Scientist: The target is a SpoIIAA-like protein from Gemmatimonadota: MRWTVEFDDARGAAIVRTSGVFDHAAHARMVEDIVSRPEWRPGHPVLFDHRDLDFGDAGYQHMLAAADNHRAHDQQIGAARSALVMKSPADFGRARQFEQMVEGVVRADLAVFTDEDAAWRWLAAGSRAT

The starting binder is: MREEVKKLKKDLEENIDSPEAVIEILKDFVENVKVDSEKEMTYYLQIKDWLFGIQKFVRKGFAEFVKDEIKELIEFLEEILS

Co-folded model of the target and the binder:
């Protein structure tokens, strides 16, 4: 599993693009990399583009391990609005399972999409002034 | 399951602008559909996961995004029917 991290000032979000084969240990390193970036603050909005990520035979236990990684970094991640963009309905289902595992346990707010434009609209909605 | 999915798709399309209506349509499908195979169980659980996401959008004050979620669900239902 490989990833890139870009901070897009115009959109006010980090863009994380993943590729290769999903691996929960690499997922942990990716989270550590993101929150270690000098531009990062707890609660920073993120778009995760997982459309090039191969989930292989990842199942329930792999999603549970990824949820544990998120819980372990909850303080550094903060209340980040996190849009996950998936290429297919099957990958969407895996991401939805992950979302359910962290619901009410972490401060981050996740949403899963197959349409990148919908993801960007949702992230923009979270940046509205109080 | 195929006929119930056809009906579900039509009902969602006709009510896509009402978050309350689409939630009730999905709840009714989940409560009443018969599941006769492992493949059908997989589809059933995926549709149930969609209901969770839609209810979360409404609960969190993001009802305006339910339409986008239903559009993605309709595409998934079309794959089931293809």
């Amino acid at each position: 599993m490989r990833w890139t991290v870009e901070f897009d000032d115009a959109r006010g979000a980090a863009i994380v693009r993943t590729s290769g084969v999903f691996d929960h240990a690499a997922h942990a390193r990716m989270v550590e990399d993101i929150v270690s970036r000098p531009e990062w603050r707890p609660g920073h909005p993120v778009l995760f583009d997982h459309r090039d990520l191969d989930f292989g035979d990842a199942g329930y236990q792999h999603m549970l391990a990824a949820a544990d990684n998120h819980r372990a970094h909850d303080q550094q991640i903060g209340a980040a609005r996190s849009a996950l963009v998936m290429k297919s309905p099957a990958d969407f289902g895996r991401a939805r399972q992950f979302e359910q595992m962290v619901e009410g346990v972490v401060r981050a707010d996740l949403a899963v999409f197959t349409d990148e434009d919908a993801a960007w609209r949702w992230l923009a909605a979270g940046s509205r002034a109080t | 399951m195929r006929e119930e999915v056809k009906k579900l798709k039509k009902d969602l399309e006709e009510n896509i602008d009402s978050p309350e209506a689409v939630i009730e349509i999905l709840k009714d499908f989940v409560e009443n559909v018969k599941v006769d195979s492992e493949k059908e169980m997989t589809y059933y659980l995926q549709i149930k996961d969609w209901l969770f996401g839609i209810q979360k959008f409404v609960r969190k004050g993001f009802a305006e995004f339910v339409k986008d979620e239903i559009k993605e669900l309709i595409e998934f239902l079309e794959e089931i029917l293809s």

Colleague: The structures are modeled, so every effect on binding is a prediction rather than a measurement.

Scientist: What happens with W50N and K56I, both in the binder's third helix?

Colleague: The pair is predicted to be damaging. Neither the starting binder nor this mutant can be placed reliably on the target, so contacts cannot explain the difference. The start remains the baseline.

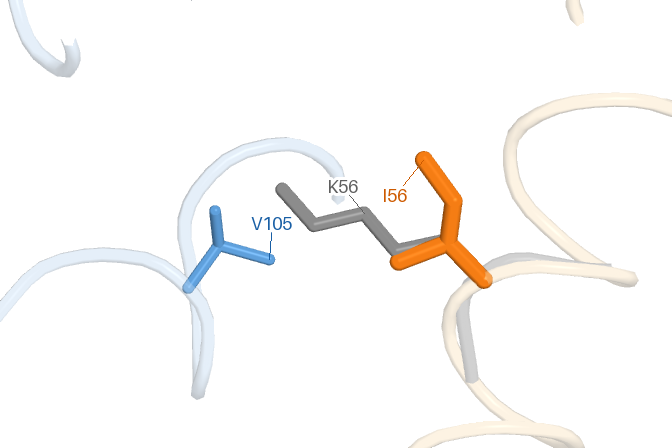
K56I near target V105, with the old binder laid onto the new pose, the old side chain gray, the new one orange and the target blue. These views use one predicted model apiece and draw its polar contacts as dashes; some don't hold up in repeat predictions, and the text doesn't count them.

Scientist: And E69D, in the fourth helix?

Colleague: That is computed to be favorable, and it becomes the baseline. With E69 the binder's placement is uncertain, whereas D69 forms a salt bridge with target R96. Aspartate keeps the charge on a shorter side chain, which may position it better against the arginine.

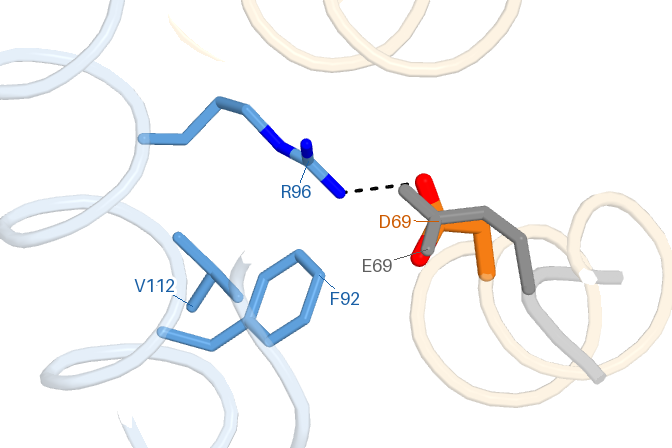
E69D with target F92, R96 and V112.

Scientist: What about G61Y, in the loop between those helices?

Colleague: It is predicted to weaken binding greatly. The backbone of G61 hydrogen-bonds to target R128, but the mutant has no dependable binding mode. The turn may need a backbone shape that glycine adopts more easily than tyrosine.

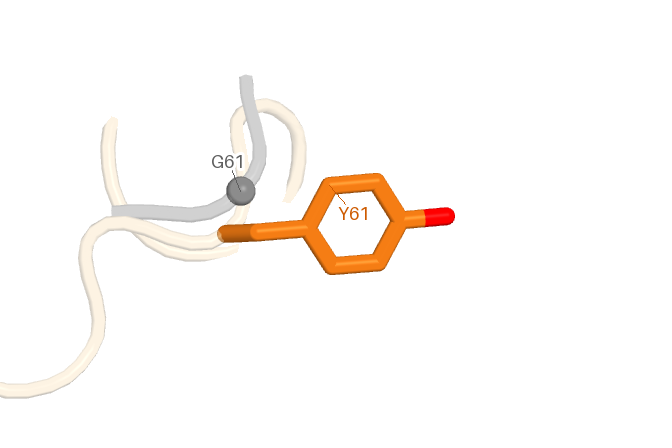
A close-up of G61Y in the binder.

Scientist: Next door in the loop, what does F62V do?

Colleague: By the model, this mutant is far less likely to bind. F62 rests against target W122 and R128, and with valine the docking becomes uncertain. A short, branched side chain probably cannot cover the same surface.

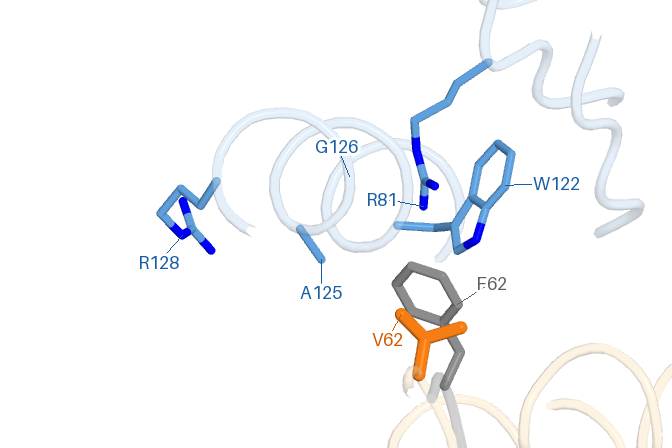
F62V with target R81, W122, A125 and R128.

Scientist: How does F57H fare, in the third helix?

Colleague: It is predicted to destabilize the complex severely. F57 lies against target A111 and F113, while the histidine mutant finds no clear placement. Histidine is still a ring, but a smaller, more polar one that likely suits this nonpolar patch poorly.

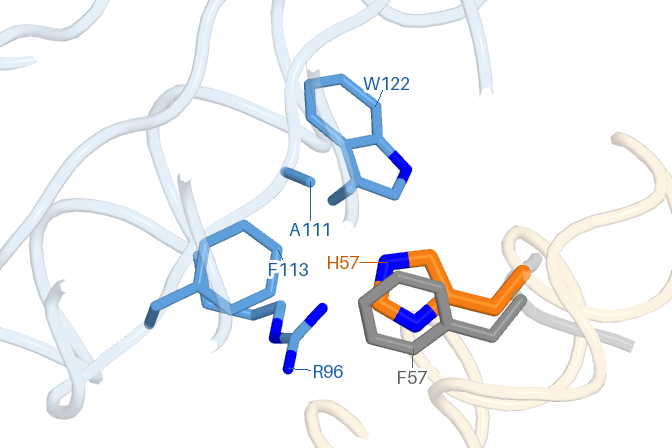
F57H with target R96, A111, F113 and W122.

Scientist: Back in the loop, what about F62L?

Colleague: That is computed to be highly unfavorable. The packing against target W122 and R128 gives way to an unresolved arrangement. Since both leucine and valine fall short, hydrophobicity alone seems insufficient, and the flat ring may matter.

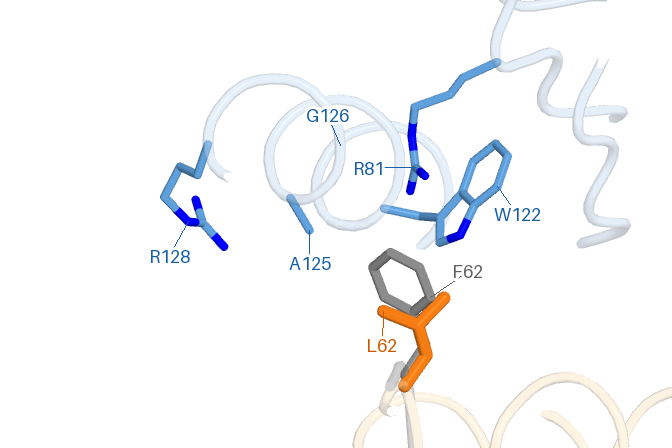
F62L with target R81, W122, A125 and R128.

Scientist: And E64Q, early in the fourth helix?

Colleague: The change is predicted to be very damaging. E64 makes a salt bridge with target R128, and the mutant cannot be positioned with confidence. Glutamine is nearly the same size but neutral, which points to the charge as the useful feature.

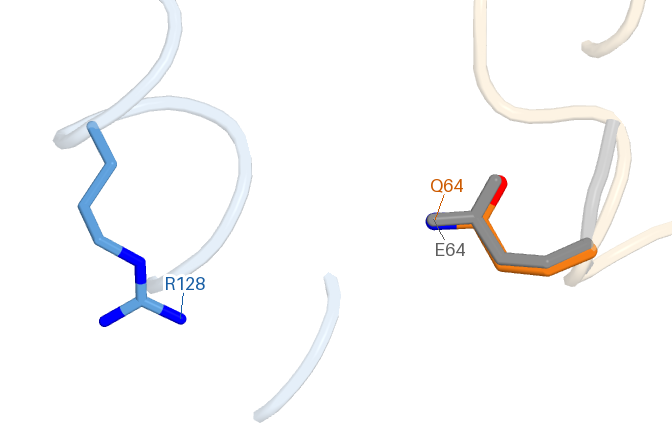
E64Q beside target R128.

Scientist: What does G53D do in the third helix?

Colleague: Binding is predicted to weaken sharply. G53 only grazes target R96, and aspartate leaves the docking in doubt. An acid near an arginine looks attractive, but there may be no room for a side chain here.

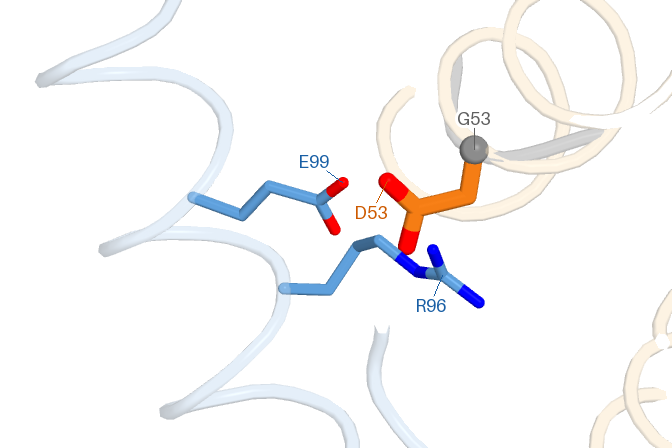
G53D near target R96 and E99, with the mutant laid onto the earlier design's pose.

Scientist: A turn back along that helix, what about W50Y?

Colleague: It is computed to be unfavorable, so W50 stays. Both rings lie against target F92, so the contact partner does not explain the loss. Perhaps the larger tryptophan buries more surface.

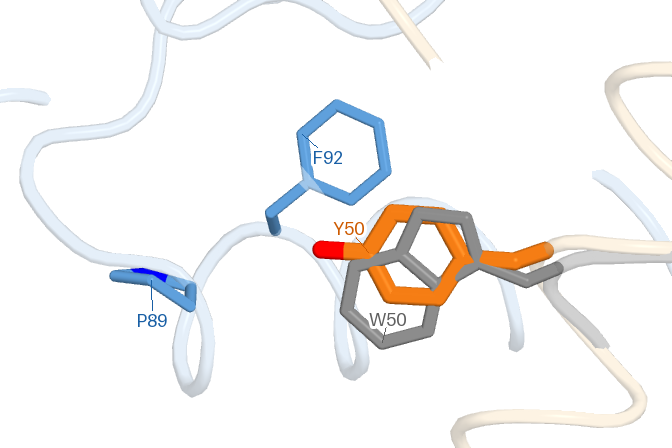
W50Y with target P89 and F92.

Scientist: What comes of G53N?

Colleague: By the model, this mutant is much less likely to bind. Glycine's light contact with target R96 is again replaced by an uncertain placement. Asparagine is neutral, so crowding fits both changes at this position better than charge does.

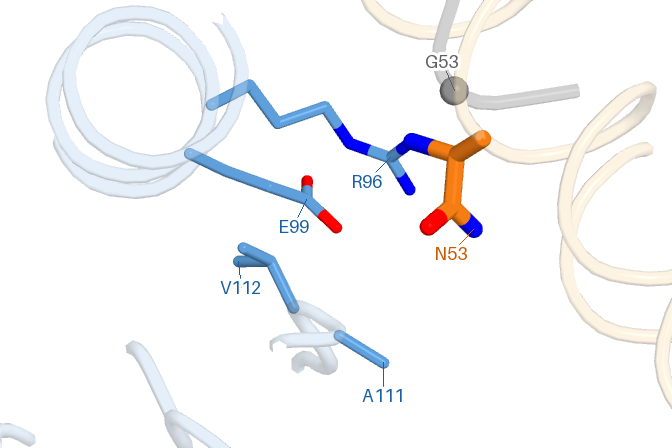
G53N with target R96, E99, A111 and V112.

Scientist: How about K56I together with F62Y?

Colleague: Together they are predicted to destabilize the complex greatly, and no reliable arrangement remains. Binder K56 forms salt bridges with target E99, E103 and D109 and hydrogen-bonds to the backbone of L110, none of which an isoleucine side chain can do. Tyrosine adds a hydroxyl to the ring that meets target W122 and R128 in the baseline. Either change could contribute.

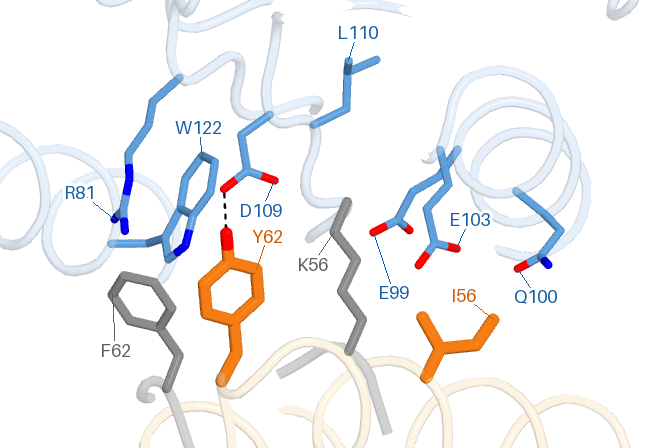
K56I and F62Y with target E99, E103, D109, L110 and W122.

Scientist: And F57K with F62R?

Colleague: This pair is computed to be strongly unfavorable, with no convincing docking. Flexible, positive side chains replace the rings that cover target A111, F113, W122 and R128. Lost packing and repulsion from target arginines are both plausible, though the changes cannot be judged separately.

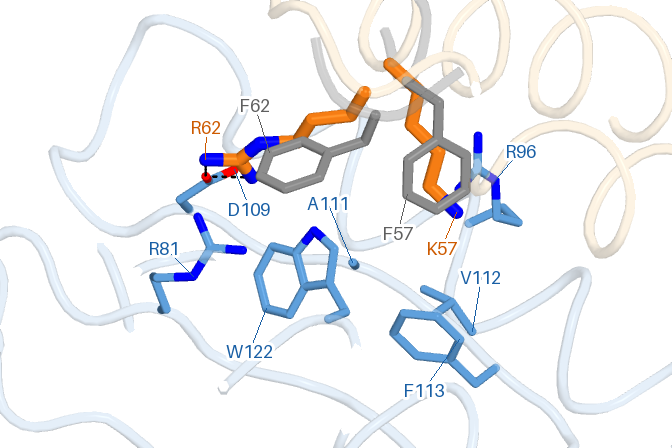
F57K and F62R with target R81, R96, A111, F113 and W122.

Scientist: What about K60R, at the end of the third helix?

Colleague: It is predicted to be tolerated, with essentially no change. K60 only brushes target D109, R128 and A129, while arginine forms salt bridges with target E103 and D109. Those bring no evident gain, perhaps because pairing charges costs them contact with water. The baseline still carries only E69D.

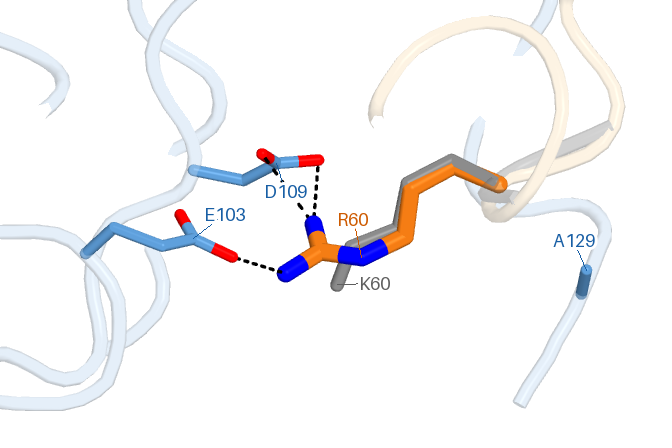
K60R with target E103, D109 and A129.

Scientist: What does E72V do in the fourth helix?

Colleague: It is predicted to strengthen binding substantially, and it joins E69D in the baseline. E72 touches target T114 and hydrogen-bonds to it. Valine gives up that bond but nestles against target P89, F92 and T114, and elsewhere binder F52 gains contact with target R96. This largely nonpolar patch probably prefers a compact hydrophobic group to a charge.

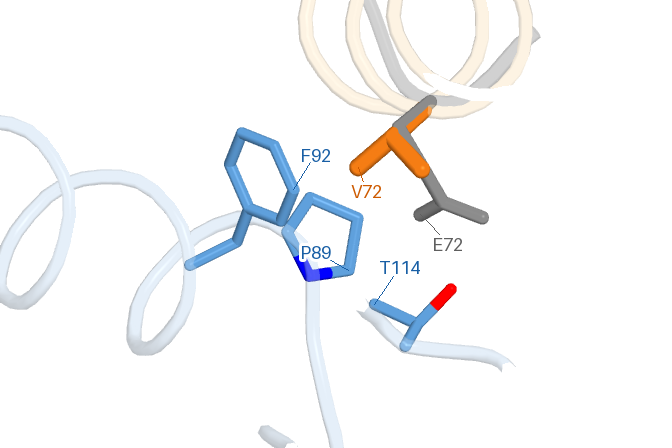
E72V with target P89, F92 and T114.

Scientist: And F62Y in the loop with F65W in the fourth helix?

Colleague: The combination is predicted to be severely damaging. Y62 keeps target W122 but trades R128 for packing and hydrogen bonds with R81 and D109. W65 keeps target R121 and W122, exchanges F113 for A125 and hydrogen-bonds to the backbone of A118. Binder K60 gains a salt bridge to target D109, but binder F57 loses target F113, and binder E64 loses its bridge to target R128. The bulkier rings may shift the interface at a cost the new bonds cannot repay, although neither can be blamed alone.

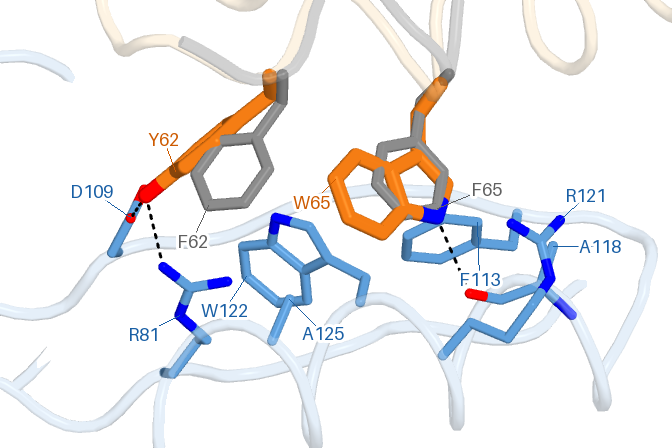
F62Y and F65W with target R81, D109, F113, A118, R121 and W122.

Scientist: What about Q46Y in the third helix with E75A in the fourth?

Colleague: They are predicted to be advantageous, and both enter the baseline. Q46 has no consistent partner, whereas tyrosine lies against target G93 and Q97, where the glycine may leave space for a ring. Binder position 75 only skims target P89 with either residue. The new packing may contribute, but this mutant does not isolate it. Binder K60 also gains a salt bridge with target D109.

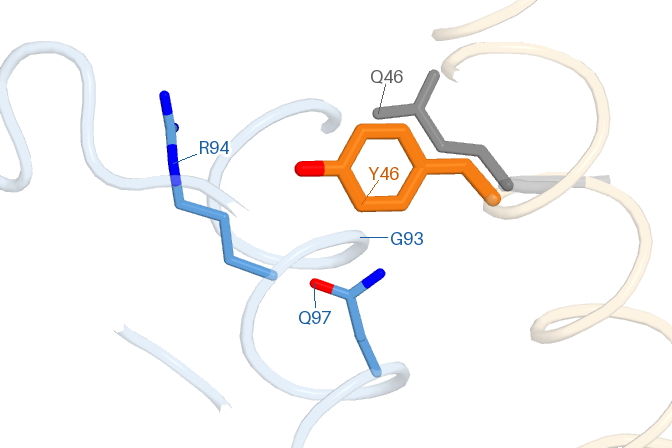
Q46Y with target G93, R94 and Q97.

Scientist: How do D49E and G53Y fare, both in the third helix?

Colleague: The pair is predicted to weaken binding greatly. In the baseline, D49 rests against target Q97 and Q100 and G53 lightly meets target R96, but the mutant has no settled position. A bulky tyrosine would fit the crowding suspected at 53, though the longer acid at 49 may also play a part.

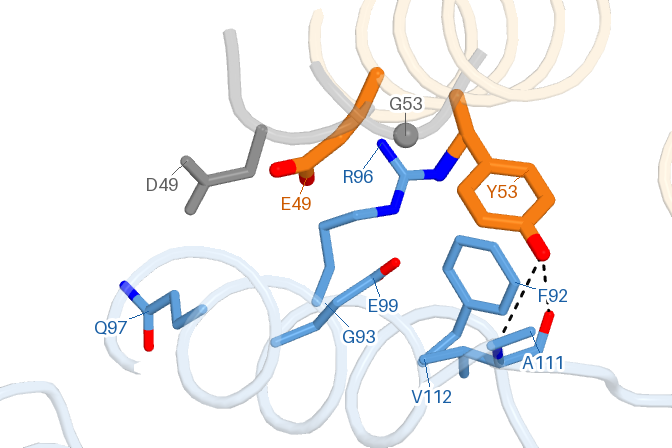
D49E and G53Y with target F92, G93, R96, Q97 and E99.

Scientist: And Y46F with A75E?

Colleague: These are predicted to be tolerated, leaving things about level, so the baseline stays. F46 still covers target G93, with R94 replacing Q97 as a neighbor, and position 75 remains at the fringe of target P89. Unless the changes offset each other, the ring at 46 seems to matter more than its hydroxyl or the alanine at 75.

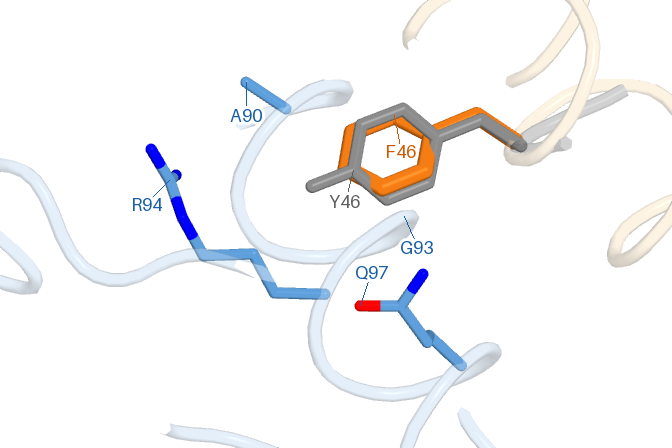
Y46F with target A90, G93, R94 and Q97.

Scientist: Which design comes out best overall?

Colleague: The one carrying Q46Y, E69D, E72V and E75A. By the model it is far more likely to bind than the start, and its interface is predicted with confidence. Its sequence is: MREEVKKLKKDLEENIDSPEAVIEILKDFVENVKVDSEKEMTYYLYIKDWLFGIQKFVRKGFAEFVKDDIKVLIAFLEEILS

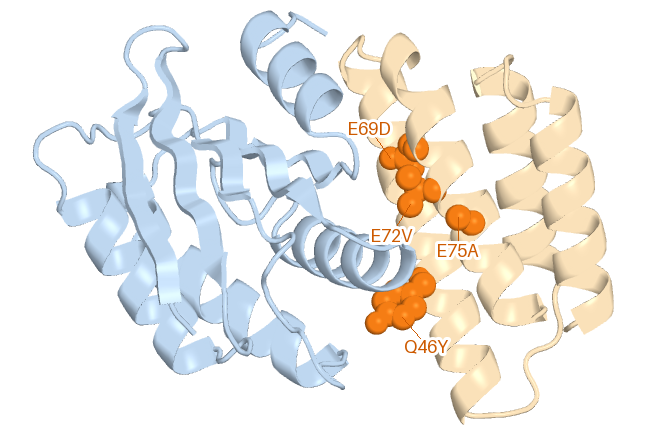
The whole final complex, with the target pale blue, the binder pale orange and the side chains that differ from the start as orange spheres.

Scientist: So what does this target want from a binder?

Colleague: The predictions favor a nonpolar surface built from the binder's third and fourth helices and the loop between them. That means a compact hydrophobic residue at 72 against target P89, F92 and T114, tryptophan at 50 against target F92, and probably an aromatic ring at 46 over target G93. Phenylalanines at 57, 62 and 65 cover the patch around target A111, F113 and W122.

Around that surface they favor complementary charges: aspartate at 69 for target R96, glutamate at 64 for target R128, and probably lysine at 56 for target E99, E103 and D109. Binder position 60 accepts either lysine or arginine.

They argue against replacing the binder's glycines at 53 and 61 with larger residues, neutralizing 64, making 57 polar, swapping the ring at 62 for an aliphatic chain, or enlarging 62 and 65 together. Extra hydrogen bonds and salt bridges do not by themselves improve predicted binding, particularly when existing packing is lost.